# Antibody variants against a copper-translocating P-type ATPase

The target, a copper-translocating P-type ATPase from Spongiibacteraceae: MSASKRNTPSSVHNKTTLQLTILGMNCGACVGRITRALNELDGIDGVEINLAAKTADIIVNDADIDSDTIIAAIAEAGYQASPIALANHE

The starting Fv, numbered sequentially along each chain: VH: QVQLQQWGAGLLKPSETLSLTCAVYGGSLDNAFWSWIRQPPGKGLEWIGEIDQFGFTKYNPSLKSRVTMSVDTSKNQFSLKVSSVTAADTAVYFCAREDVTETALDVWGKGTTVTVSS VL: QSVLTQPPSASGTPGQRVSISCSGSSSNIGIKSVWWYQQLPGTAPKLLIFRNKKRPSGVPDRFSGSKSGTSASLAISGLRSEDEADYYCAALDSSLKAVVFGTGTKVTVL

Computed backbone of the complex, before any changes:
Amino acid sequence: MSASKRNTPSSVHNKTTLQLTILGMNCGACVGRITRALNELDGIDGVEINLAAKTADIIVNDADIDSDTIIAAIAEAGYQASPIALANHE
Amino acid sequence: QVQLQQWGAGLLKPSETLSLTCAVYGGSLDNAFWSWIRQPPGKGLEWIGEIDQFGFTKYNPSLKSRVTMSVDTSKNQFSLKVSSVTAADTAVYFCAREDVTETALDVWGKGTTVTVSS
Amino acid sequence: QSVLTQPPSASGTPGQRVSISCSGSSSNIGIKSVWWYQQLPGTAPKLLIFRNKKRPSGVPDRFSGSKSGTSASLAISGLRSEDEADYYCAALDSSLKAVVFGTGTKVTVL
């Protein structure tokens, strides 16, 4: 048995935040429907909807779920989403 | 502490309309979807549909042509109608709550047995 | 034709581990979370597992869920007589746009 195991290469954490603009999100009912549609997906850790800004911040836990799947789920709920093309920083 | 109490006619003849009501106690209709699920004798669970406090509905495609749900916010209630019933609609019918965050049917009514005679 | 398929029965003696499979497809379990429900005789279903493996408050940790590909599994460790019930998996199906339940598994404690 080896005495030291400090140098295990690991990239075990895949949480990322996806930011979307959501078209057609005009009322409080929309927030609930979109929130549920996203939370039904496997690999979603959190959903923050901003009705005033027409945006969603989505914490993704699984590297295998991609933005196309998330956008499709929002479309299934009756809304249109697109990634925010941001030059915010970094 | 949300609790659901459901009622409606339990014995129907073919071609009649099934009508059930579910009342919500200890909470409001907000931030949830309100569902009906049925279970024929000795068989599994079948989702019928859902409604929110604003009246938006989603129905199981296999039943959509015969199903209508409604909500009465002043009474804190929601209802199910199934038209043109047959013996195949004989089942225990449950109402249930789905929270938008957990997306699970976490509170259930006790069930109403509906029998459609031959 | 059931969308989510479970074995019709499973059994064990007190203290044993029992596992129940739930086989789906790419339109449901492949992309959507899985729930599990326990139904004691003569009662309404009770939520046992949500979002594949999370337990609601009050559900003992001897119940566990997992998911791989288009299949899910419920495991009951330390089997007890009160676990004798029917168990159903559930998921949203994106093609049907409907919640689908599994065919159900009767667990018997011997």

Every structure and binding outcome here is computed, not measured.

## Variant 1

Before heavy V100Q/T103H goes on the order sheet, does it hurt binding?

Yes, predicted binding suffers. Heavy V100 originally rests on target G32, T35 and R36, and heavy T103 on target R36, N39 and E40. The variant cannot be placed reliably, so crowding of this helix by the larger side chains is only a possibility.

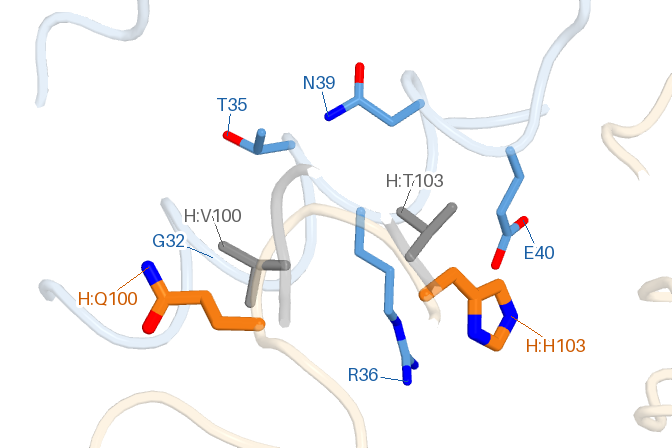
Heavy V100Q/T103H near target G32, T35, R36, N39 and E40, with old side chains gray, new ones orange and target residues blue. Only one of the repeated predictions is pictured each time, with dashes for its possible hydrogen bonds; some don't hold up in repeat predictions, and the text doesn't count them.

## Variant 2

Is heavy T103L with light S94K worse at binding than the running best?

Yes, it is predicted to be worse. Heavy L103 keeps the threonine's contacts. Light K94 leans on target E76, which serine only grazed, while light K32 loses its salt bridge there. The two lysines may compete for one carboxylate.

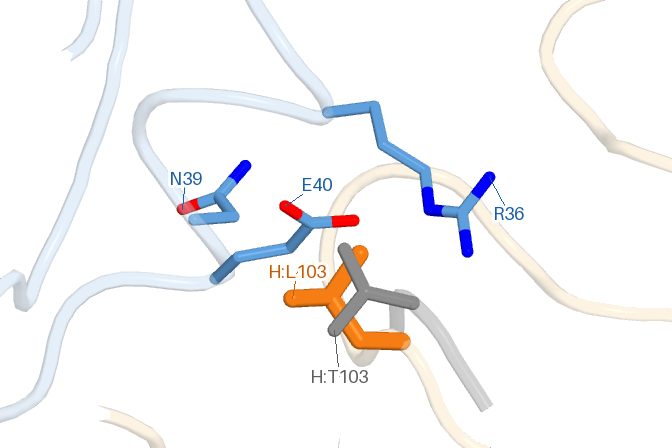
Heavy T103L beside target R36, N39 and E40.

## Variant 3

What does heavy E50L/F56R with light R51Y do to binding?

It severely impairs predicted binding, and no dependable pose emerges. Leucine cannot reproduce heavy E50's salt bridge to target R36, and heavy R56 could bring positive charge near target R33. Light R51, which hydrogen-bonded to the target backbone at N39 and I44, also goes, so the cause is unresolved.

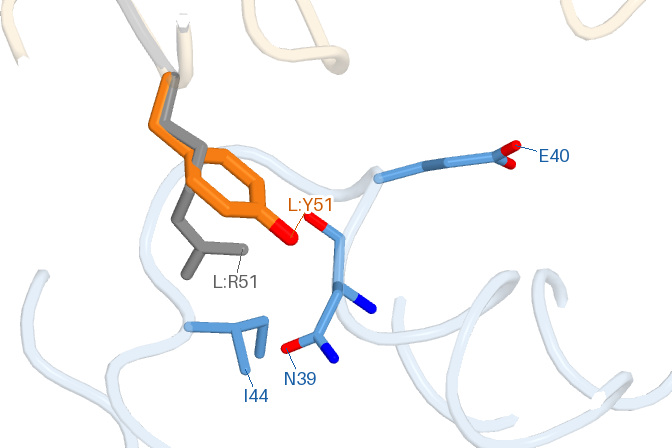
Light R51Y, overlaid on the earlier design's pose, with target N39, E40 and I44.

## Variant 4

Would ordering heavy F33E/F54Y with light R51S cost any binding?

Yes, predicted binding suffers greatly. In the running best, heavy F33 lies against target R33 and R36, and heavy F54 against target A29. Glutamate matches the arginines in charge but lacks a broad aromatic face. That may matter, though three substitutions and an uncertain pose leave it open.

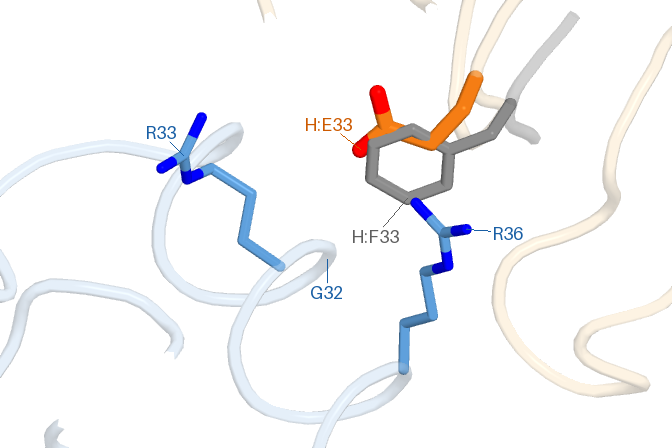
Heavy F33E near target G32, R33 and R36.

## Variant 5

Does heavy E98L with light S33N bind worse than the running best?

No, it is predicted to bind better and becomes the running best. Heavy L98 trades a salt bridge with target R36 for packing against it, and removes a negative charge near target E40. Light N33 keeps the main-chain hydrogen bond to target E40 and adds bonds to the backbone of N39 and L41. Either reduced repulsion or the added bonds could explain the gain.

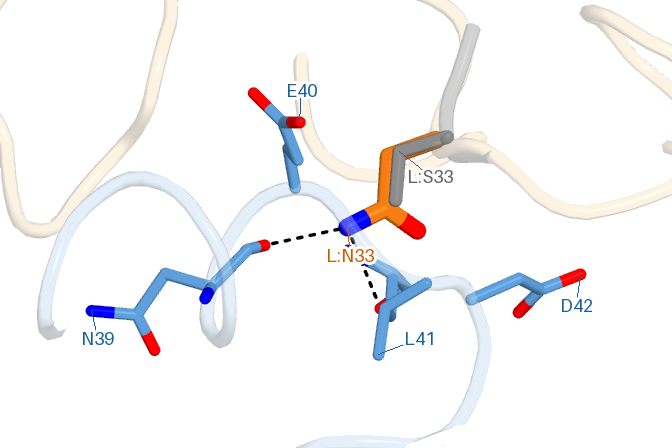
Light S33N with target N39, E40, L41 and D42.

## Variant 6

How does heavy L98I with light I31T/N52D affect binding?

It weakens modelled binding. Heavy I98 still contacts target R36, and light T31 retains the main-chain bond to target D42. The likelier culprit is light D52, which replaces a hydrogen bond to that aspartate with a neighbouring negative charge.

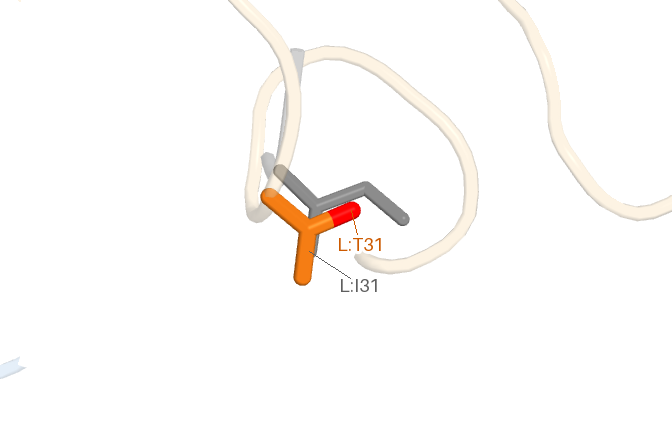
Light I31T, with no target residue near enough to draw.

## Variant 7

Before light N33D/V99L is ordered, should we expect it to hurt binding?

Yes, predicted binding falls sharply. Lacking asparagine's amide donor, light D33 loses the bonds to the target backbone at N39 and L41, and sits near the like-charged target D42. This plausibly matters more than light V99L losing a faint touch on target R36.

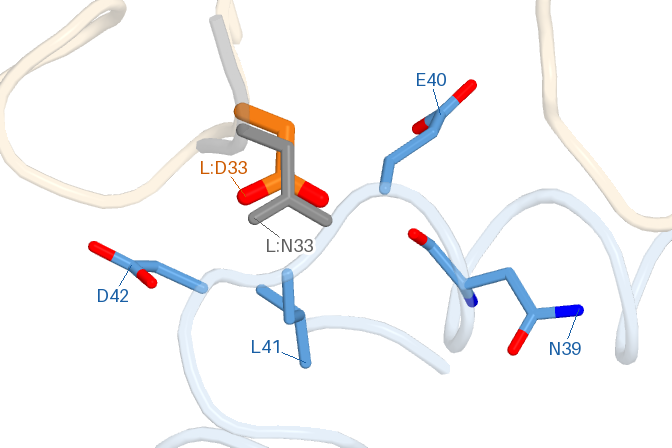
Light N33D beside target N39, E40, L41 and D42.

## Variant 8

Is heavy F33Y/F56L with light R51T a poorer binder than the running best?

Yes, it is computed to be poorer. Heavy Y33 keeps target R36 but loses target R33, which heavy L56 still touches. Light T51 gives up the arginine's bonds to target N39 and I44. Either loss could contribute.

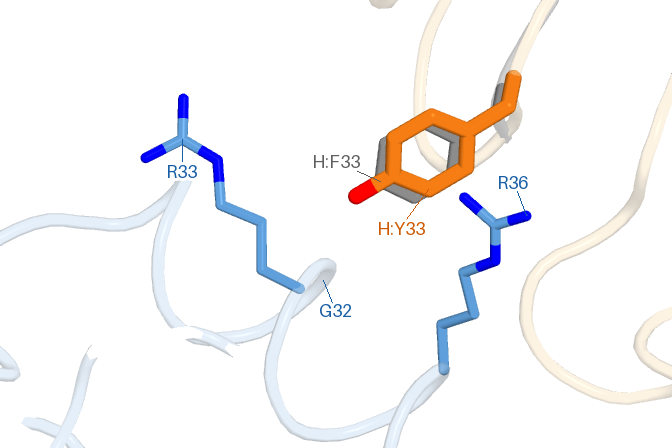
Heavy F33Y with target G32, R33 and R36.

## Variant 9

What happens to binding with heavy F33L/V100Y?

Predicted binding declines. Heavy L33 reaches target R36 but no longer target R33. Heavy Y100 shifts its packing from target T35 to G32 while keeping its backbone bond to N39. Lost aromatic packing at the first site or added bulk at the second may be responsible.

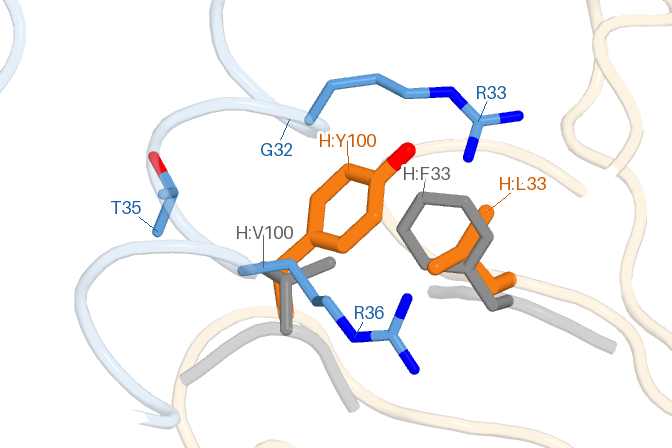
Heavy F33L/V100Y near target G32, R33, T35 and R36.

## Variant 10

If heavy T101S with light R51H goes on order, does binding suffer?

Yes, in the prediction it does. Heavy S101 firms a marginal contact with target N39 into a backbone hydrogen bond. Light H51, however, only brushes that residue and loses the arginine's bonds to target N39 and I44, possibly outweighing the gain.

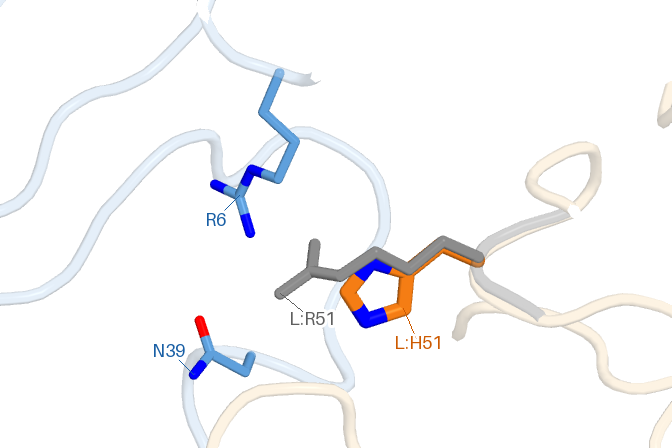
Light R51H near target R6 and N39, with the old binder overlaid on the new pose.

## Variant 11

Is heavy F56Q/T101L with light S94K worse than the running best?

Yes, modelled binding is worse. Heavy Q56 adds a hydrogen bond to target R33, light K94 forms a salt bridge with target E76, and heavy L101 only skims target T35 and N39. These contacts do not explain the decline.

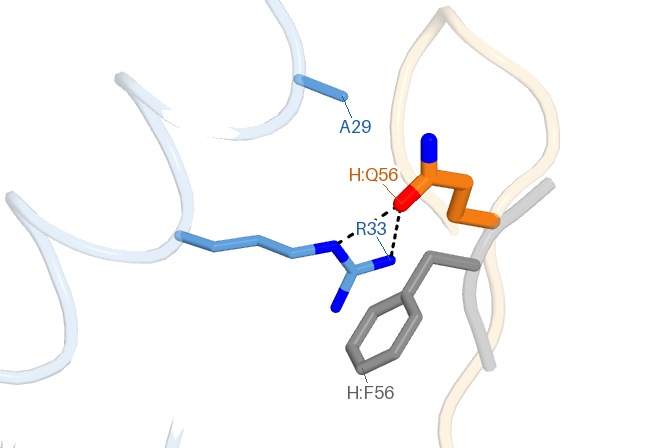
Heavy F56Q beside target A29 and R33.

## Variant 12

What does heavy F54M/L98I with light K32E do to binding?

It greatly impairs predicted binding. Light K32 lay against target E40 and L41 and formed a salt bridge with E40; glutamate hardly engages this acidic patch, suggesting repulsion. Heavy M54 also loses target G28 while keeping A29, and heavy I98 stays on target R36.

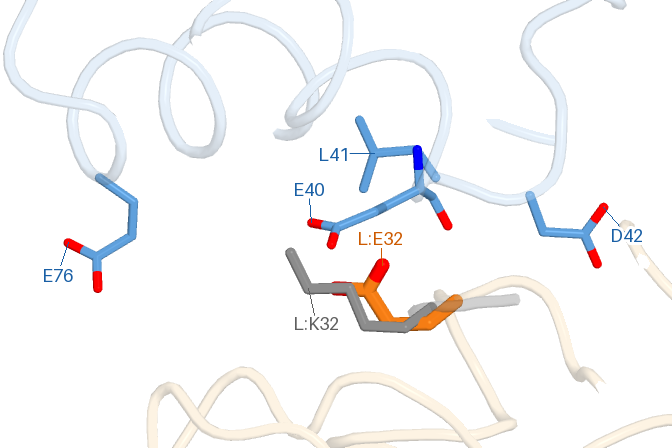
Light K32E with target E40, L41, D42 and E76.

## Variant 13

Before heavy F54S/T103P joins the order sheet, does it hurt binding?

No, it is predicted to help, and both substitutions carry forward. Heavy S54 exchanges packing on target G28 and A29 for a hydrogen bond to target R33. Heavy P103 keeps the contacts with target R36, N39 and E40, and may stiffen CDR-H3 without adding much bulk. Their separate contributions are unknown.

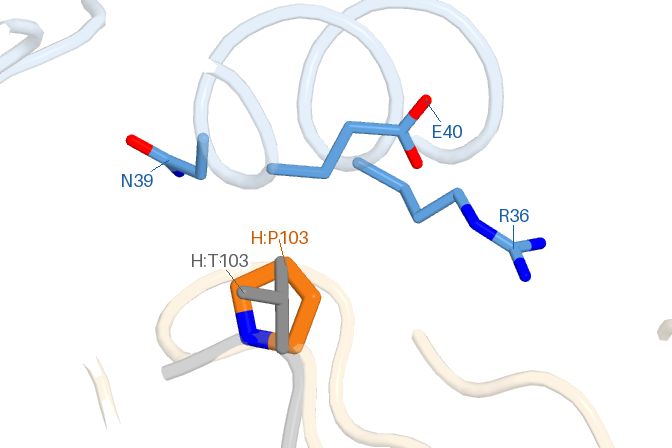
Heavy T103P against target R36, N39 and E40.

## Variant 14

Does heavy F33Y with light K32H bind less well than the running best?

Yes, it is expected to bind less well. Heavy Y33 again loses target R33. Light H32 still rests on target E40 and L41 but lacks lysine's salt bridges to E40 and E76, as suits a mostly neutral side chain. Both losses may count.

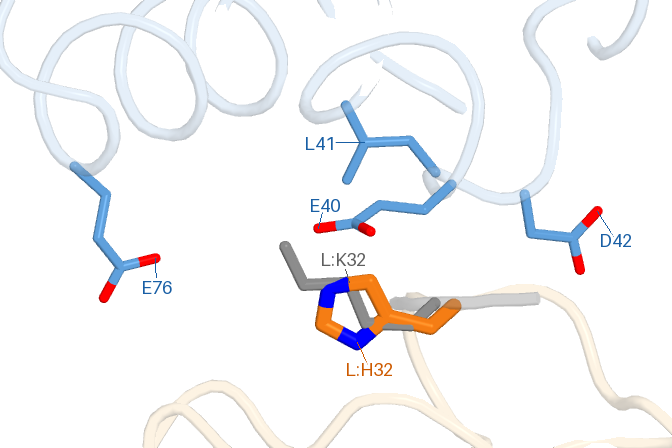
Light K32H near target E40, L41, D42 and E76.

## Variant 15

How does heavy V100T with light R51N/L92R change binding?

It enhances predicted binding and becomes the running best. Light R92 keeps leucine's packing on target E40 and adds a salt bridge, which light K32 relinquishes. This pairing may drive the gain despite the nearby positive charge of target R36. Heavy T100 retains target G32, R36 and N39 but loses T35. Light N51 scarcely reaches target N39, so the former arginine's hydrogen bonds appear dispensable in this combination.

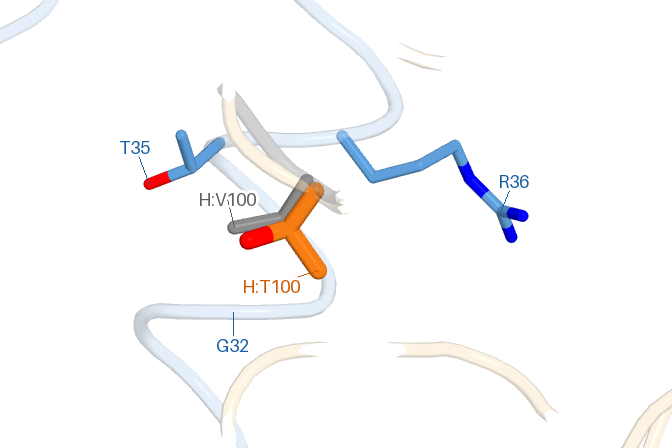
Heavy V100T with target G32, T35 and R36.

## Variant 16

Would putting heavy E50L with light N52Y on order sacrifice binding?

Yes, predicted binding drops steeply, with no trustworthy pose. The substitutions remove the side chains that form a salt bridge with target R36 and a hydrogen bond with target D42. Both variants containing heavy E50L fare very poorly, which implicates that salt bridge without isolating it.

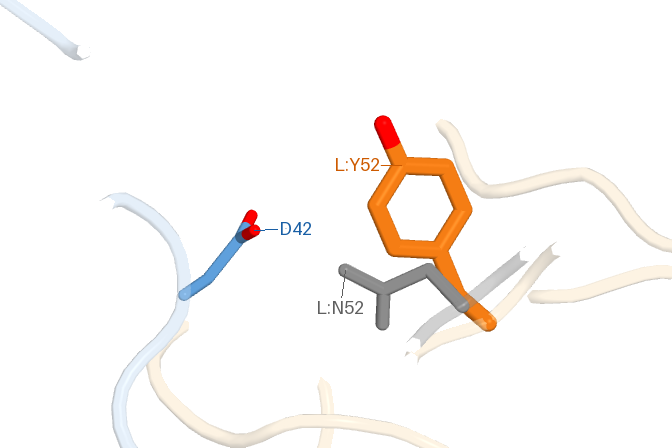
Light N52Y beside target D42.

## What the predictions favor

The overall best is variant 15, carrying heavy F54S/E98L/V100T/T103P and light S33N/R51N/L92R. Its interface is confidently modelled, and it is predicted to bind far better than the start.

Its sequence: VH: QVQLQQWGAGLLKPSETLSLTCAVYGGSLDNAFWSWIRQPPGKGLEWIGEIDQSGFTKYNPSLKSRVTMSVDTSKNQFSLKVSSVTAADTAVYFCARLDTTEPALDVWGKGTTVTVSS VL: QSVLTQPPSASGTPGQRVSISCSGSSSNIGIKNVWWYQQLPGTAPKLLIFNNKKRPSGVPDRFSGSKSGTSASLAISGLRSEDEADYYCAARDSSLKAVVFGTGTKVTVL

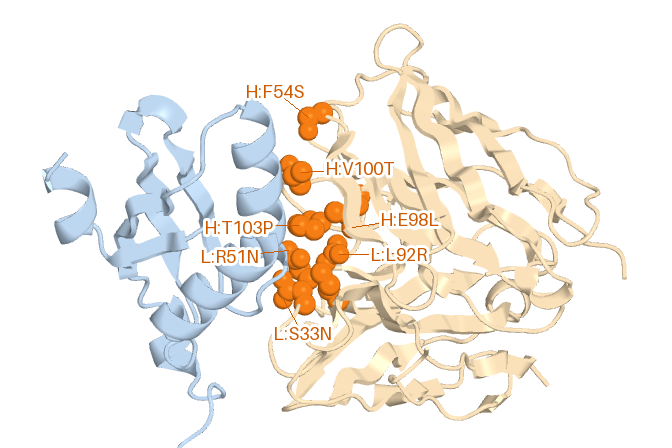
The final complex, with the target pale blue, the binder pale orange and side chains that differ from the start as orange spheres.

Because substitutions come in groups, preferences at single positions are inferences. Around target R33 and R36, the predictions favor phenylalanine at heavy 33, an acid at heavy 50, a small hydrogen-bonding residue at heavy 54 and leucine at heavy 98. Along the same helix, they favor compact side chains, such as threonine at heavy 100 and proline at heavy 103.

Around target E40, D42 and E76, they favor positive charges and neutral amides: lysine at light 32, arginine at light 92, and asparagine at light 33 and 52. Light K67, never varied, also pairs with target D42.

They disfavor acids at light 32, 33 and 52, bulky residues at heavy 100 and 103, lysine at light 94, and replacing heavy F33 or E50.